A nanobody against an ArsR/SmtB-family metalloregulator: a notebook of replacements

The nanobody covers a surface on the target where a short loop, the helix that follows it and a nearby beta-strand meet. The surface is mixed: a proline and a phenylalanine offer greasy contact, while lysines, glutamates and exposed backbone offer charge and hydrogen bonds. The target is a metalloregulator, an ArsR/SmtB family transcription factor from the Bacillus cereus group, and the chain used here may be one domain of it. Proteins of this family typically release DNA when they bind metal ions.

Target sequence: MTTTKTISIETYEEKAEMLKLMGHPVRLKMLQGLINGPKNVSTIQSELDLPQSTISQHLGKLKSAKIVSSDRKGLEIFYQVRSADVKSLVDVLL

Starting nanobody sequence: EVQLVESGGGLVQAGGSLRLSCVASGISIIGVQMAWYRQPPGNERDWVATIYKTATLYADSVKGRFTVSRDNAKNTLYLQMNSLEPEDTATYYCWDAKAKIWGQGTLVTVSS

Predicted structure:
């Protein structure tokens, strides 16, 4: 017997917004790096070789869309991807 | 040349403990974000723990059981693993964020 899932309209809206915000070259490369575990801003900046202001702007967009989360440890802020959906999409696309 | 060499793996009973070491050569671990990853048999490599300066972060599956630390004088990263479960069976890898390199890994097998 097959179980049927019902998915709310709010879920479709949430996933569509996730895809829209992932749709940027810098953010995709950033997400690819973050799939492998949490990184602080200086590590992300070094990997992408972009200005810190640019890195912060993109991280802000990803955080506001709940694609990444941040965790403050003392003076450092670490970002990570917690969503299995985001990890799966990055693995398929990249 | 820059190298990371993991050691300390082995066979251990569920509930037991192991301490893994990762000795770095050719690069200092001071001020570098270091991490442990693990690859269970037939699965992808998963993040386990990260350390940067005094900050430590852990995957939810290991919080309270594993502790990452380092000894700067020995240029060595450690992973203390307590209360081991069969699900912790994996090859464990050390990662250096600055050099962007992996070690060869050390196998941990937890039997029930």
């Amino acid at each position: 017997m097959t179980t049927t899932k019902t998915i709310s309209i709010e879920t479709y809206e949430e996933k569509a917004e996730m895809l829209k915000l992932m749709g940027h070259p810098v953010r995709l490369k950033m997400l690819q790096g973050l799939i492998n575990g949490p990184k602080n801003v200086s590590t992300i900046q070094s990997e992408l070789d972009l200005p810190q202001s640019t890195i912060s702007q993109h991280l802000g967009k990803l955080k506001s869309a709940k694609i990444v989360s941040s965790d403050r440890k003392g003076l450092e802020i670490f970002y990570q991807v917690r969503s299995a959906d985001v990890k799966s999409l990055v693995d398929v696309l990249l | 040349e820059v190298q990371l060499v993991e050691s300390g793996g082995g066979l251990v009973q569920a509930g037991g403990s192991l301490r893994l070491s990762c000795v770095a050569s050719g690069i200092s671990i001071i001020g570098v974000q270091m991490a442990w990853y693990r690859q269970p048999p037939g699965n992808e490599r998963d993040w386990v723990a990260t350390i940067y300066k005094t900050a430590t972060l852990y995957a939810d599956s290991v919080k309270g059981r594993f502790t990452v630390s380092r000894d700067n004088a020995k240029n060595t990263l450690y992973l203390q693993m307590n209360s081991l479960e069969p699900e912790d069976t994996a090859t464990y890898y050390c990662w250096d964020a600055k050099a962007k390199i992996w070690g060869q890994g050390t196998l941990v097998t937890v039997s029930s």

Both chains are numbered sequentially as shown, not by an antibody scheme. Everything below is computed: a structure prediction model's view of the interface sets each ranking, and nothing has been measured at the bench.

In the starting design, Gln33 in CDR1 hydrogen-bonds through its side chain to the backbone of the target's Pro38 and Asn40, and to the target's Thr43. CDR2 lies over the strand: Tyr52 rests on the target's Glu76 and Phe78, Lys53 forms a salt bridge with Glu76, Ala55 touches Lys73 and Phe78, and Leu57 covers Pro38, Lys73 and Phe78. In CDR3, Lys100 lies against the target's Glu47. Framework residues Tyr37 and Trp47 reach the target's loop at Asn36, Gly37 and Pro38. This design is the first running best, and each mutant is compared with the running best of its moment.

The first mutant carries Lys53Ala in CDR2. It ranks worse, and the starting design stays the running best. Lys53 pairs its positive charge with the target's Glu76; alanine has no charge to offer, which probably explains the drop. The mutant's own pose is too uncertain to read new contacts from.

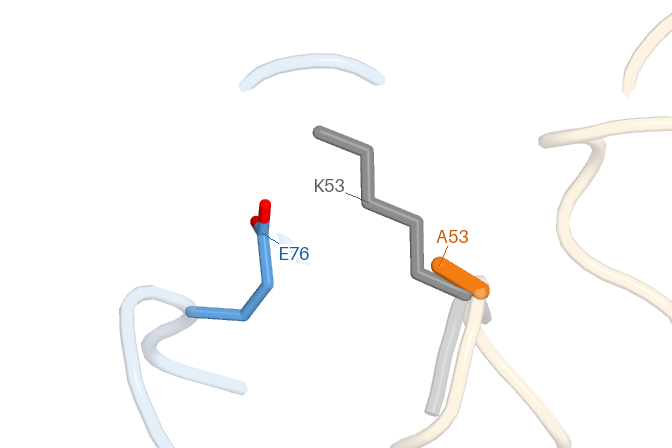
Lys53Ala beside the target's Glu76, with the old side chain in gray, the new one in orange and the target in blue, the mutant laid onto the earlier pose. Throughout, dashed lines are the polar contacts of just the one model drawn; a bond that most other predictions lack is treated as absent in the text.

Tyr52Phe, also in CDR2, removes one hydroxyl group and keeps the aromatic ring. This mutant ranks worse, so the starting design is kept. Tyr52 lies against the target's Glu76 and Phe78, with no hydrogen bond seen from its hydroxyl. The contacts therefore don't explain the loss, and the predicted pose is not reliable enough to help.

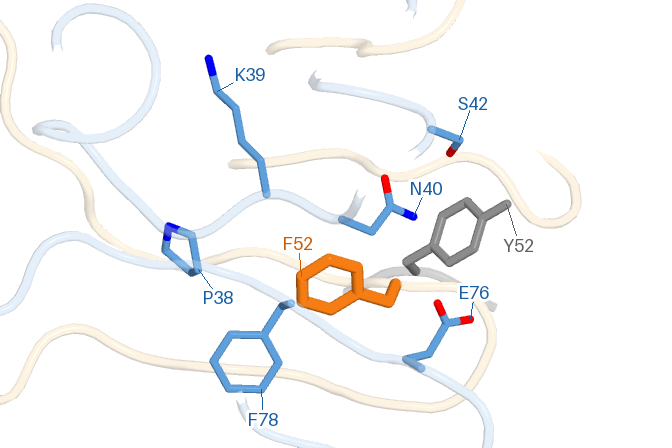
Tyr52Phe near the target's Asn40, Glu76 and Phe78.

The next mutant combines Tyr52Phe and Lys53Ala with Lys100Gln in CDR3. It ranks better and becomes the running best. Phe52 keeps the target's Glu76 and Phe78 and adds Asn40. Ala53 loses the salt bridge, but its backbone now hydrogen-bonds to Glu76. Gln100 still lies on Glu47 and gains hydrogen bonds to Ser46, through both that residue's backbone and its side chain. Thr54 touches Leu75 and the backbone of Thr56 bonds to Lys73, while Ala55 loses Phe78 and Leu57 loses Lys73. Polar, uncharged glutamine may suit this spot, but the three replacements came together and Lys100Gln was not tried alone.

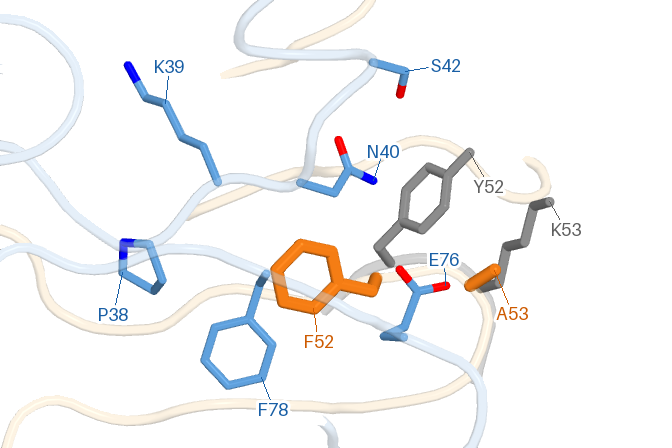
Tyr52Phe and Lys53Ala near the target's Asn40, Glu76 and Phe78.

Leu57Phe changes a CDR2 residue that covers the target's Pro38 and Phe78. The mutant ranks worse and is not carried forward. Both side chains are hydrophobic, so size is the likelier problem: the bulkier ring may not fit where leucine does. No trustworthy pose shows where it goes.

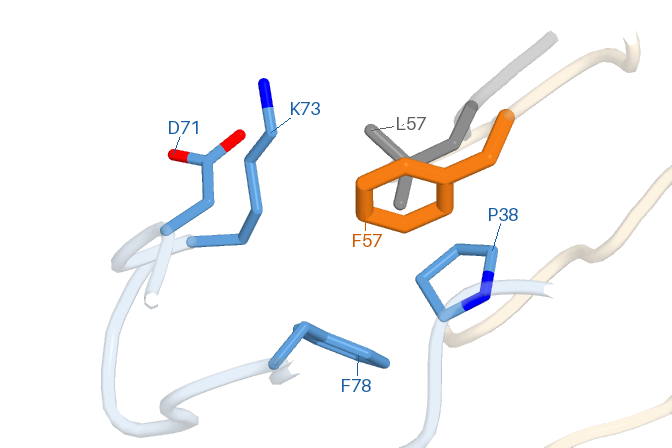
Leu57Phe near the target's Pro38, Lys73 and Phe78.

Ala55Phe, Thr56Leu and Leu57Gln together rewrite the end of CDR2. This mutant ranks far worse, and the running best stands. Before the change, Ala55 sits on the target's Lys73 and Glu76, the backbone of Thr56 bonds to Lys73, and Leu57 covers Pro38 and Phe78. One plausible cost is polar glutamine facing that greasy pair, though the blame can't be divided among the three.

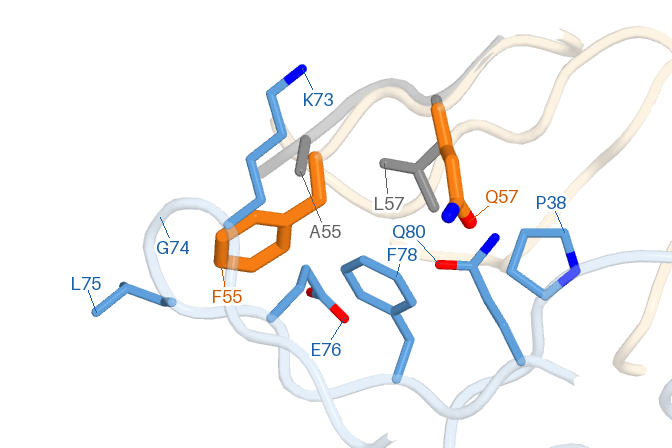
Ala55Phe and Leu57Gln near the target's Pro38, Lys73, Glu76 and Phe78, the mutant laid onto the earlier pose.

Another CDR2 mutant carries Thr50Asp, Phe52Gln and Ala55Ser. It ranks far worse; nothing changes in the running best. Thr50 only grazes the target's Pro38, whereas Phe52 covers Asn40, Glu76 and Phe78, and Ala55 meets Lys73 and Glu76. Exchanging the hydrophobic ring of Phe52 for a polar amide probably hurts, but it is not isolated from the other two replacements.

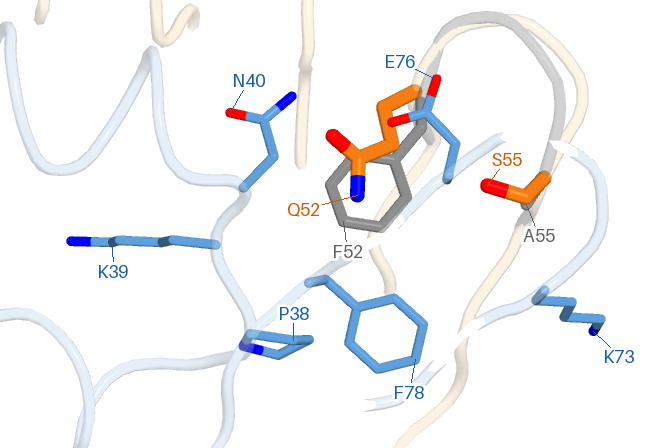
Phe52Gln and Ala55Ser near the target's Asn40, Lys73, Glu76 and Phe78, the mutant laid onto the earlier pose.

Phe52His and Ala55Met in CDR2 are joined by Ala97Lys in CDR3. The mutant ranks far worse and is set aside. Residue 52 again gives up a purely hydrophobic side chain over the target's Phe78, while small Ala97, which touches Thr43, becomes a long, charged lysine. Either change could be costly, and the model gives no dependable pose to separate them.

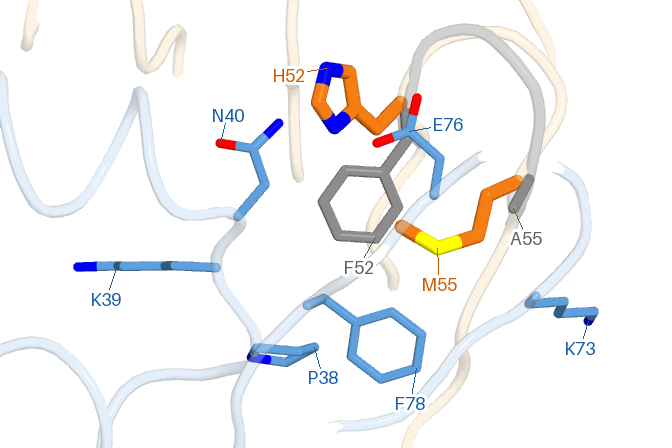
Phe52His and Ala55Met near the target's Asn40, Lys73, Glu76 and Phe78, the mutant laid onto the earlier pose.

Thr54Ser, Leu57Pro and Ala97Lys make up the next mutant. It ranks far worse, leaving the running best in place. Thr54 touches the target's Leu75, Leu57 covers Pro38 and Phe78, and Ala97 rests on Thr43. Proline stiffens the chain and is smaller than leucine, which may disturb CDR2, but Ala97Lys is also present and the effects can't be told apart.

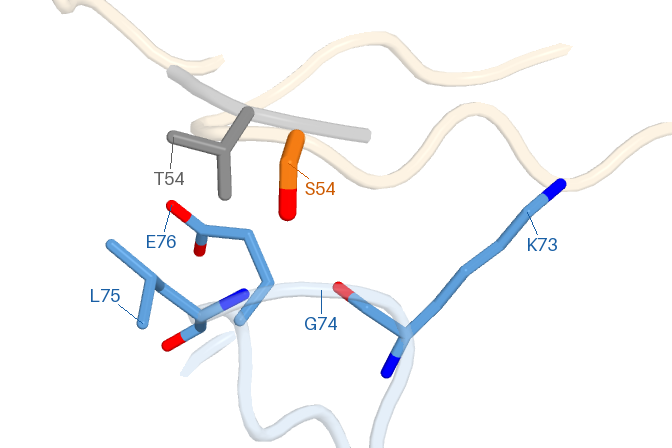
Thr54Ser near the target's Lys73, Leu75 and Glu76, the mutant laid onto the earlier pose.

Thr50Ile, at the start of CDR2, is tried alone. The mutant ranks level with the running best, which keeps Thr50. Isoleucine now makes firm contact with the target's Pro38, where threonine only grazed it, as expected for a larger hydrophobic side chain. Elsewhere Tyr37 loses its packing on Asn36 and Gln100 loses its bond to the Ser46 side chain, so gain and loss may cancel.

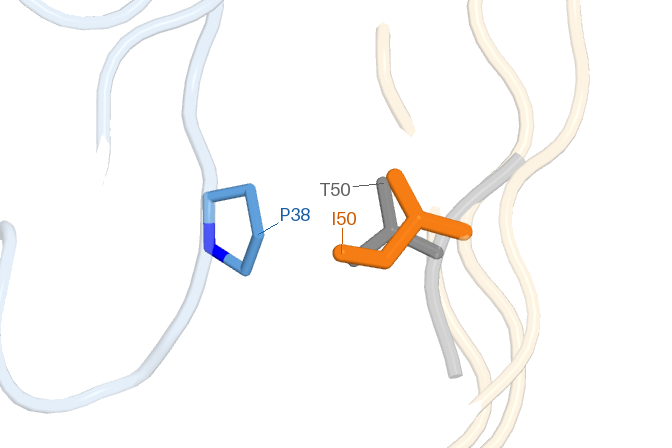
Thr50Ile beside the target's Pro38.

Gln33Asn, Ala55Pro and Gln100Asn touch all three loops at once. This mutant ranks far worse, and the running best is unchanged. Gln33 and Gln100 hydrogen-bond to the target, Gln33 to the backbone of Pro38 and Asn40 and to Thr43, Gln100 to Ser46. Asparagine carries the same amide on a shorter side chain, so it may fall short at both places, though Ala55Pro could matter as much.

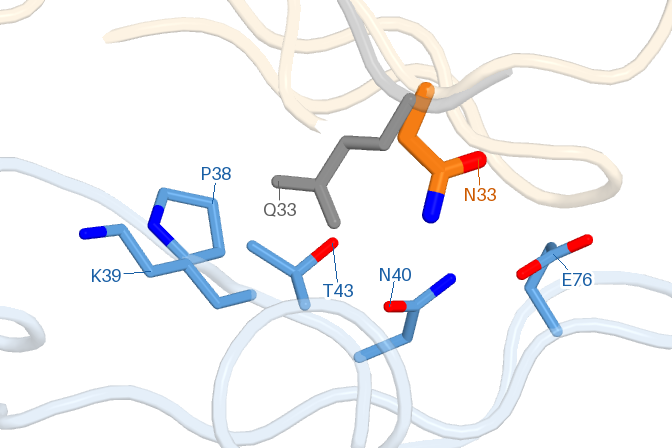
Gln33Asn near the target's Pro38, Asn40 and Thr43, the mutant laid onto the earlier pose.

Ala53Asp and Ala55Asn in CDR2 come with Gln100Lys, which restores the starting residue in CDR3. The mutant ranks far worse and is dropped. The backbone of Ala53 bonds to the target's Glu76, so an aspartate there places negative charge near negative charge, a likely penalty. How much the other two replacements add is unknown.

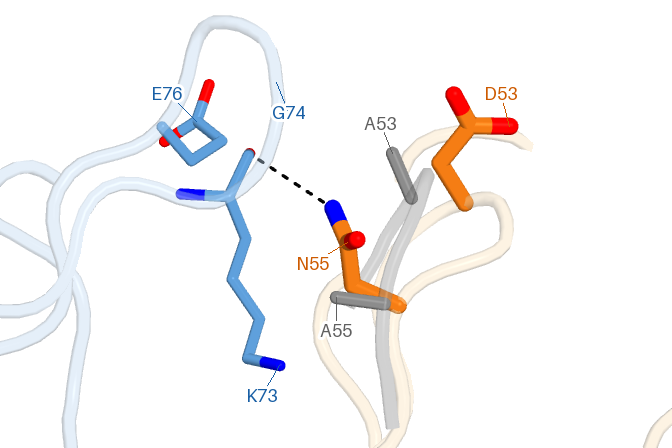
Ala53Asp and Ala55Asn near the target's Lys73 and Glu76.

Ala97Gly, in CDR3, removes a single methyl group. This mutant ranks far better and becomes the running best. The contacts alone would not suggest it: Gly97 only grazes the target's Thr43 and Ser46, Thr54 lets go of Leu75, and Gln100 loses its hydrogen bonding to Ser46. Relief of crowding against the helix is a reasonable inference, since glycine is the smallest residue.

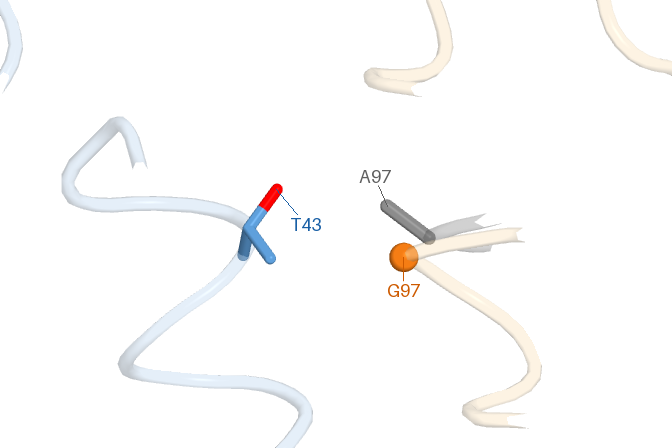
Ala97Gly beside the target's Thr43.

Ser28Thr in CDR1 is combined with Ala53Gly and Ala55Asn in CDR2. The mutant ranks worse than the running best, which stays. Residue 28 has no steady contact either way. Asn55 bonds through its side chain to the backbone of the target's Lys73 and also touches Phe78; Gln33 reaches Phe78 and Leu57 reaches Lys73. Against that, residue 53 loses its backbone bond to Glu76, Thr54 loses its bonds to the same glutamate, and Phe52 leaves Asn40. The lost hydrogen bonds at Glu76 probably outweigh the gains.

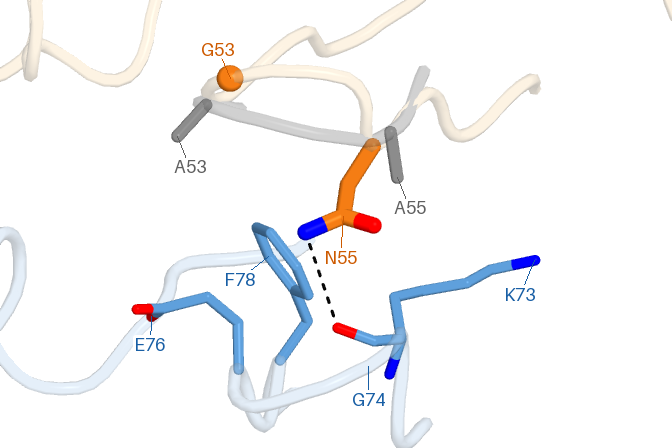
Ala53Gly and Ala55Asn near the target's Lys73, Glu76 and Phe78.

Gly97Ser tests the CDR3 position alone. It ranks far worse, and glycine is retained. Serine makes fuller contact with the target's Thr43 than glycine does, so more contact does not mean a better ranking here. Even this small side chain may crowd the helix.

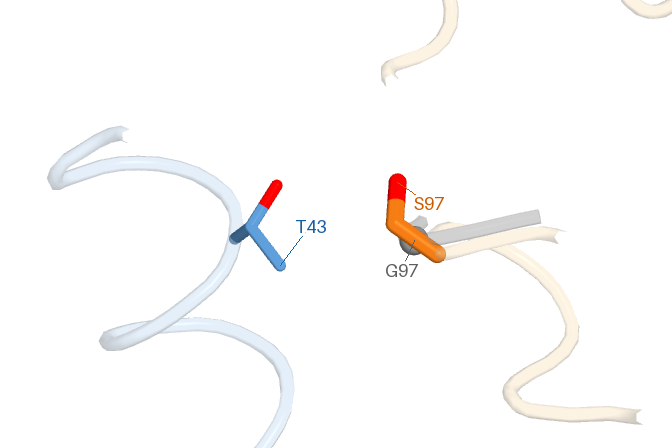
Gly97Ser beside the target's Thr43.

Ala53Gly and Ala55Asn return, now with Gly97Tyr. The mutant ranks far worse and goes no further. Asn55 again bonds to the backbone of the target's Lys73, and Tyr97 covers Lys39 and Thr43. Yet residue 53 and Thr54 lose their backbone bonds to Glu76, Gln33 loses its packing on Thr43, and Phe52 leaves Asn40. The bulk of tyrosine at position 97 is a likely contributor, not a proven one.

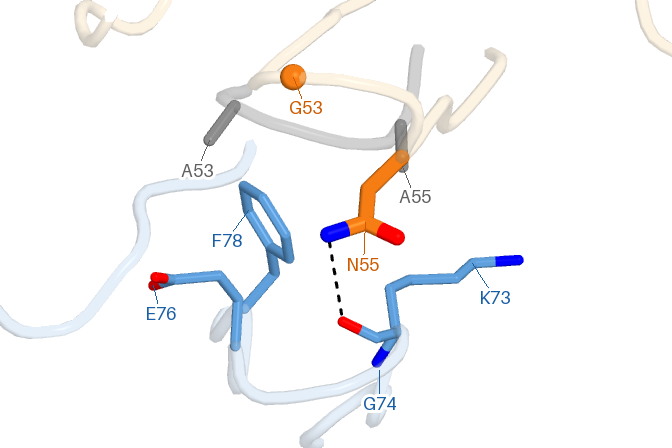
Ala53Gly and Ala55Asn near the target's Lys73, Glu76 and Phe78.

Gln33Tyr, Ala55Val and Gln100Asn again span the three loops. This mutant ranks far worse; the running best holds. Gln33 bonds to the backbone of the target's Pro38 and Asn40 and to Thr43, and tyrosine lacks the amide that makes those bonds. That loss may weigh heavily, but the pose is unclear and three positions moved together.

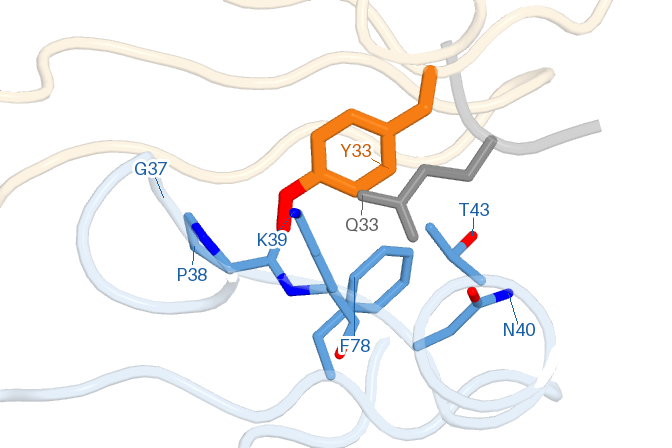
Gln33Tyr near the target's Pro38, Asn40, Thr43 and Phe78, the mutant laid onto the earlier pose.

Thr50Ile reappears with Phe52Met and Thr56Ser, all in CDR2. The mutant ranks better and becomes the running best. Ile50 contacts the target's Pro38, Met52 keeps the contacts of Phe52 with Asn40, Glu76 and Phe78, and the backbone of Ser56 still bonds to Lys73. Thr54 now also packs on Glu76 and Leu57 regains Lys73, while Tyr37 gives up its packing on Asn36. Hydrophobic side chains at 50 and 52 seem to suit Pro38 and Phe78, but the gain belongs to the trio.

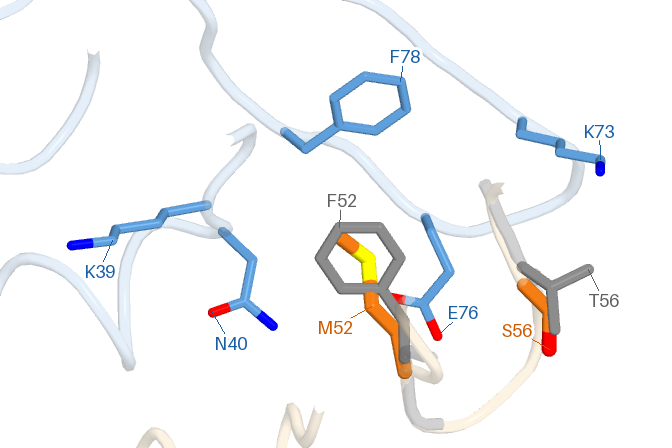
Phe52Met and Thr56Ser near the target's Asn40, Lys73, Glu76 and Phe78.

Thr54Tyr, Leu57Phe and Gly97Leu place larger side chains in CDR2 and CDR3. The mutant ranks far worse, and the running best is kept. Thr54 bonds to the target's Glu76 through backbone and side chain, Leu57 covers Pro38, Lys73 and Phe78, and Gly97 only grazes the helix. Added bulk is the likely common fault, though no single replacement can be blamed.

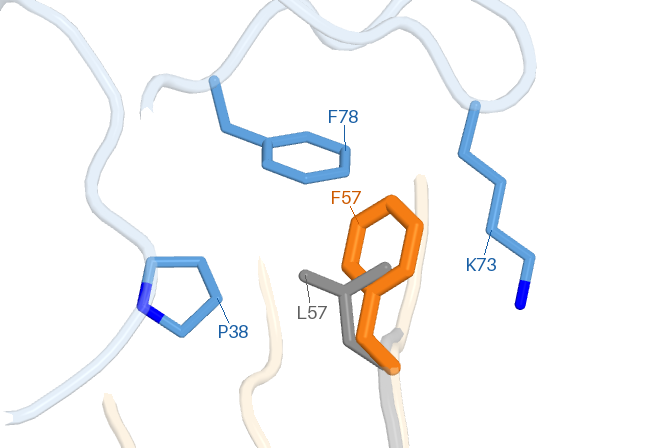
Leu57Phe near the target's Pro38, Lys73 and Phe78, the mutant laid onto the earlier pose.

The overall best is therefore the mutant with Ile50, Met52 and Ser56, which also carries Ala53, Gly97 and Gln100 from earlier steps. It ranks far better than the starting design, and its predicted interface is confident.

Final nanobody sequence: EVQLVESGGGLVQAGGSLRLSCVASGISIIGVQMAWYRQPPGNERDWVAIIMATASLYADSVKGRFTVSRDNAKNTLYLQMNSLEPEDTATYYCWDGKAQIWGQGTLVTVSS

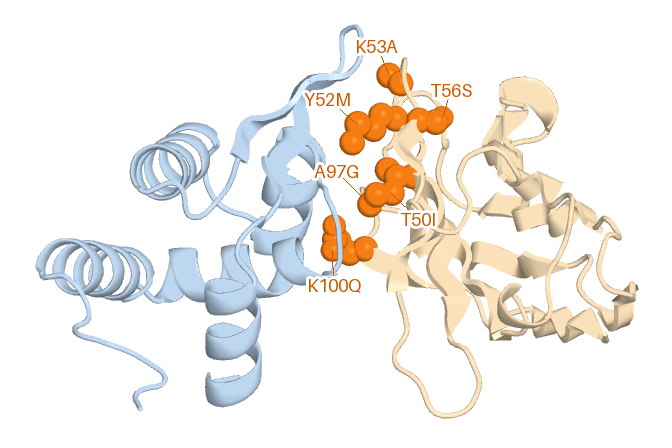
The whole final complex, with the target in pale blue, the nanobody in pale orange, and the side chains that differ from the start as orange spheres.

What does this target want from a binder? The predictions favor a CDR2 that lies along the strand with hydrophobic side chains over Pro38 and Phe78. Leucine serves at 57, where phenylalanine alone ranks worse and glutamine or proline appear only in poor combinations. Phenylalanine or methionine serves at 52, while glutamine and histidine appear only in mutants that rank far worse. Isoleucine at 50 is neutral alone and part of a better trio.

Around Glu76 and Lys73, the backbone of CDR2 does much of the work. Alanine at 53 and threonine at 54 keep the bonds to Glu76, and threonine or serine at 56 keeps the one to Lys73. Alanine at 53 is favored only in company, since it ranks worse alone in the starting design. Alanine also remains at 55, where every substitute tried came in a mutant that ranks worse, always alongside other changes.

The loop and helix favor glutamine at 33, whose side chain bonds to the backbone of Pro38 and Asn40 and to Thr43. Glutamine at 100, against Glu47, is also favored, though neither position was tested alone. The clearest lesson is at 97: glycine ranks far above alanine, and serine alone undoes the gain. The predictions advise against bulk there, against polar side chains over Phe78, and against judging a replacement by how much contact it adds.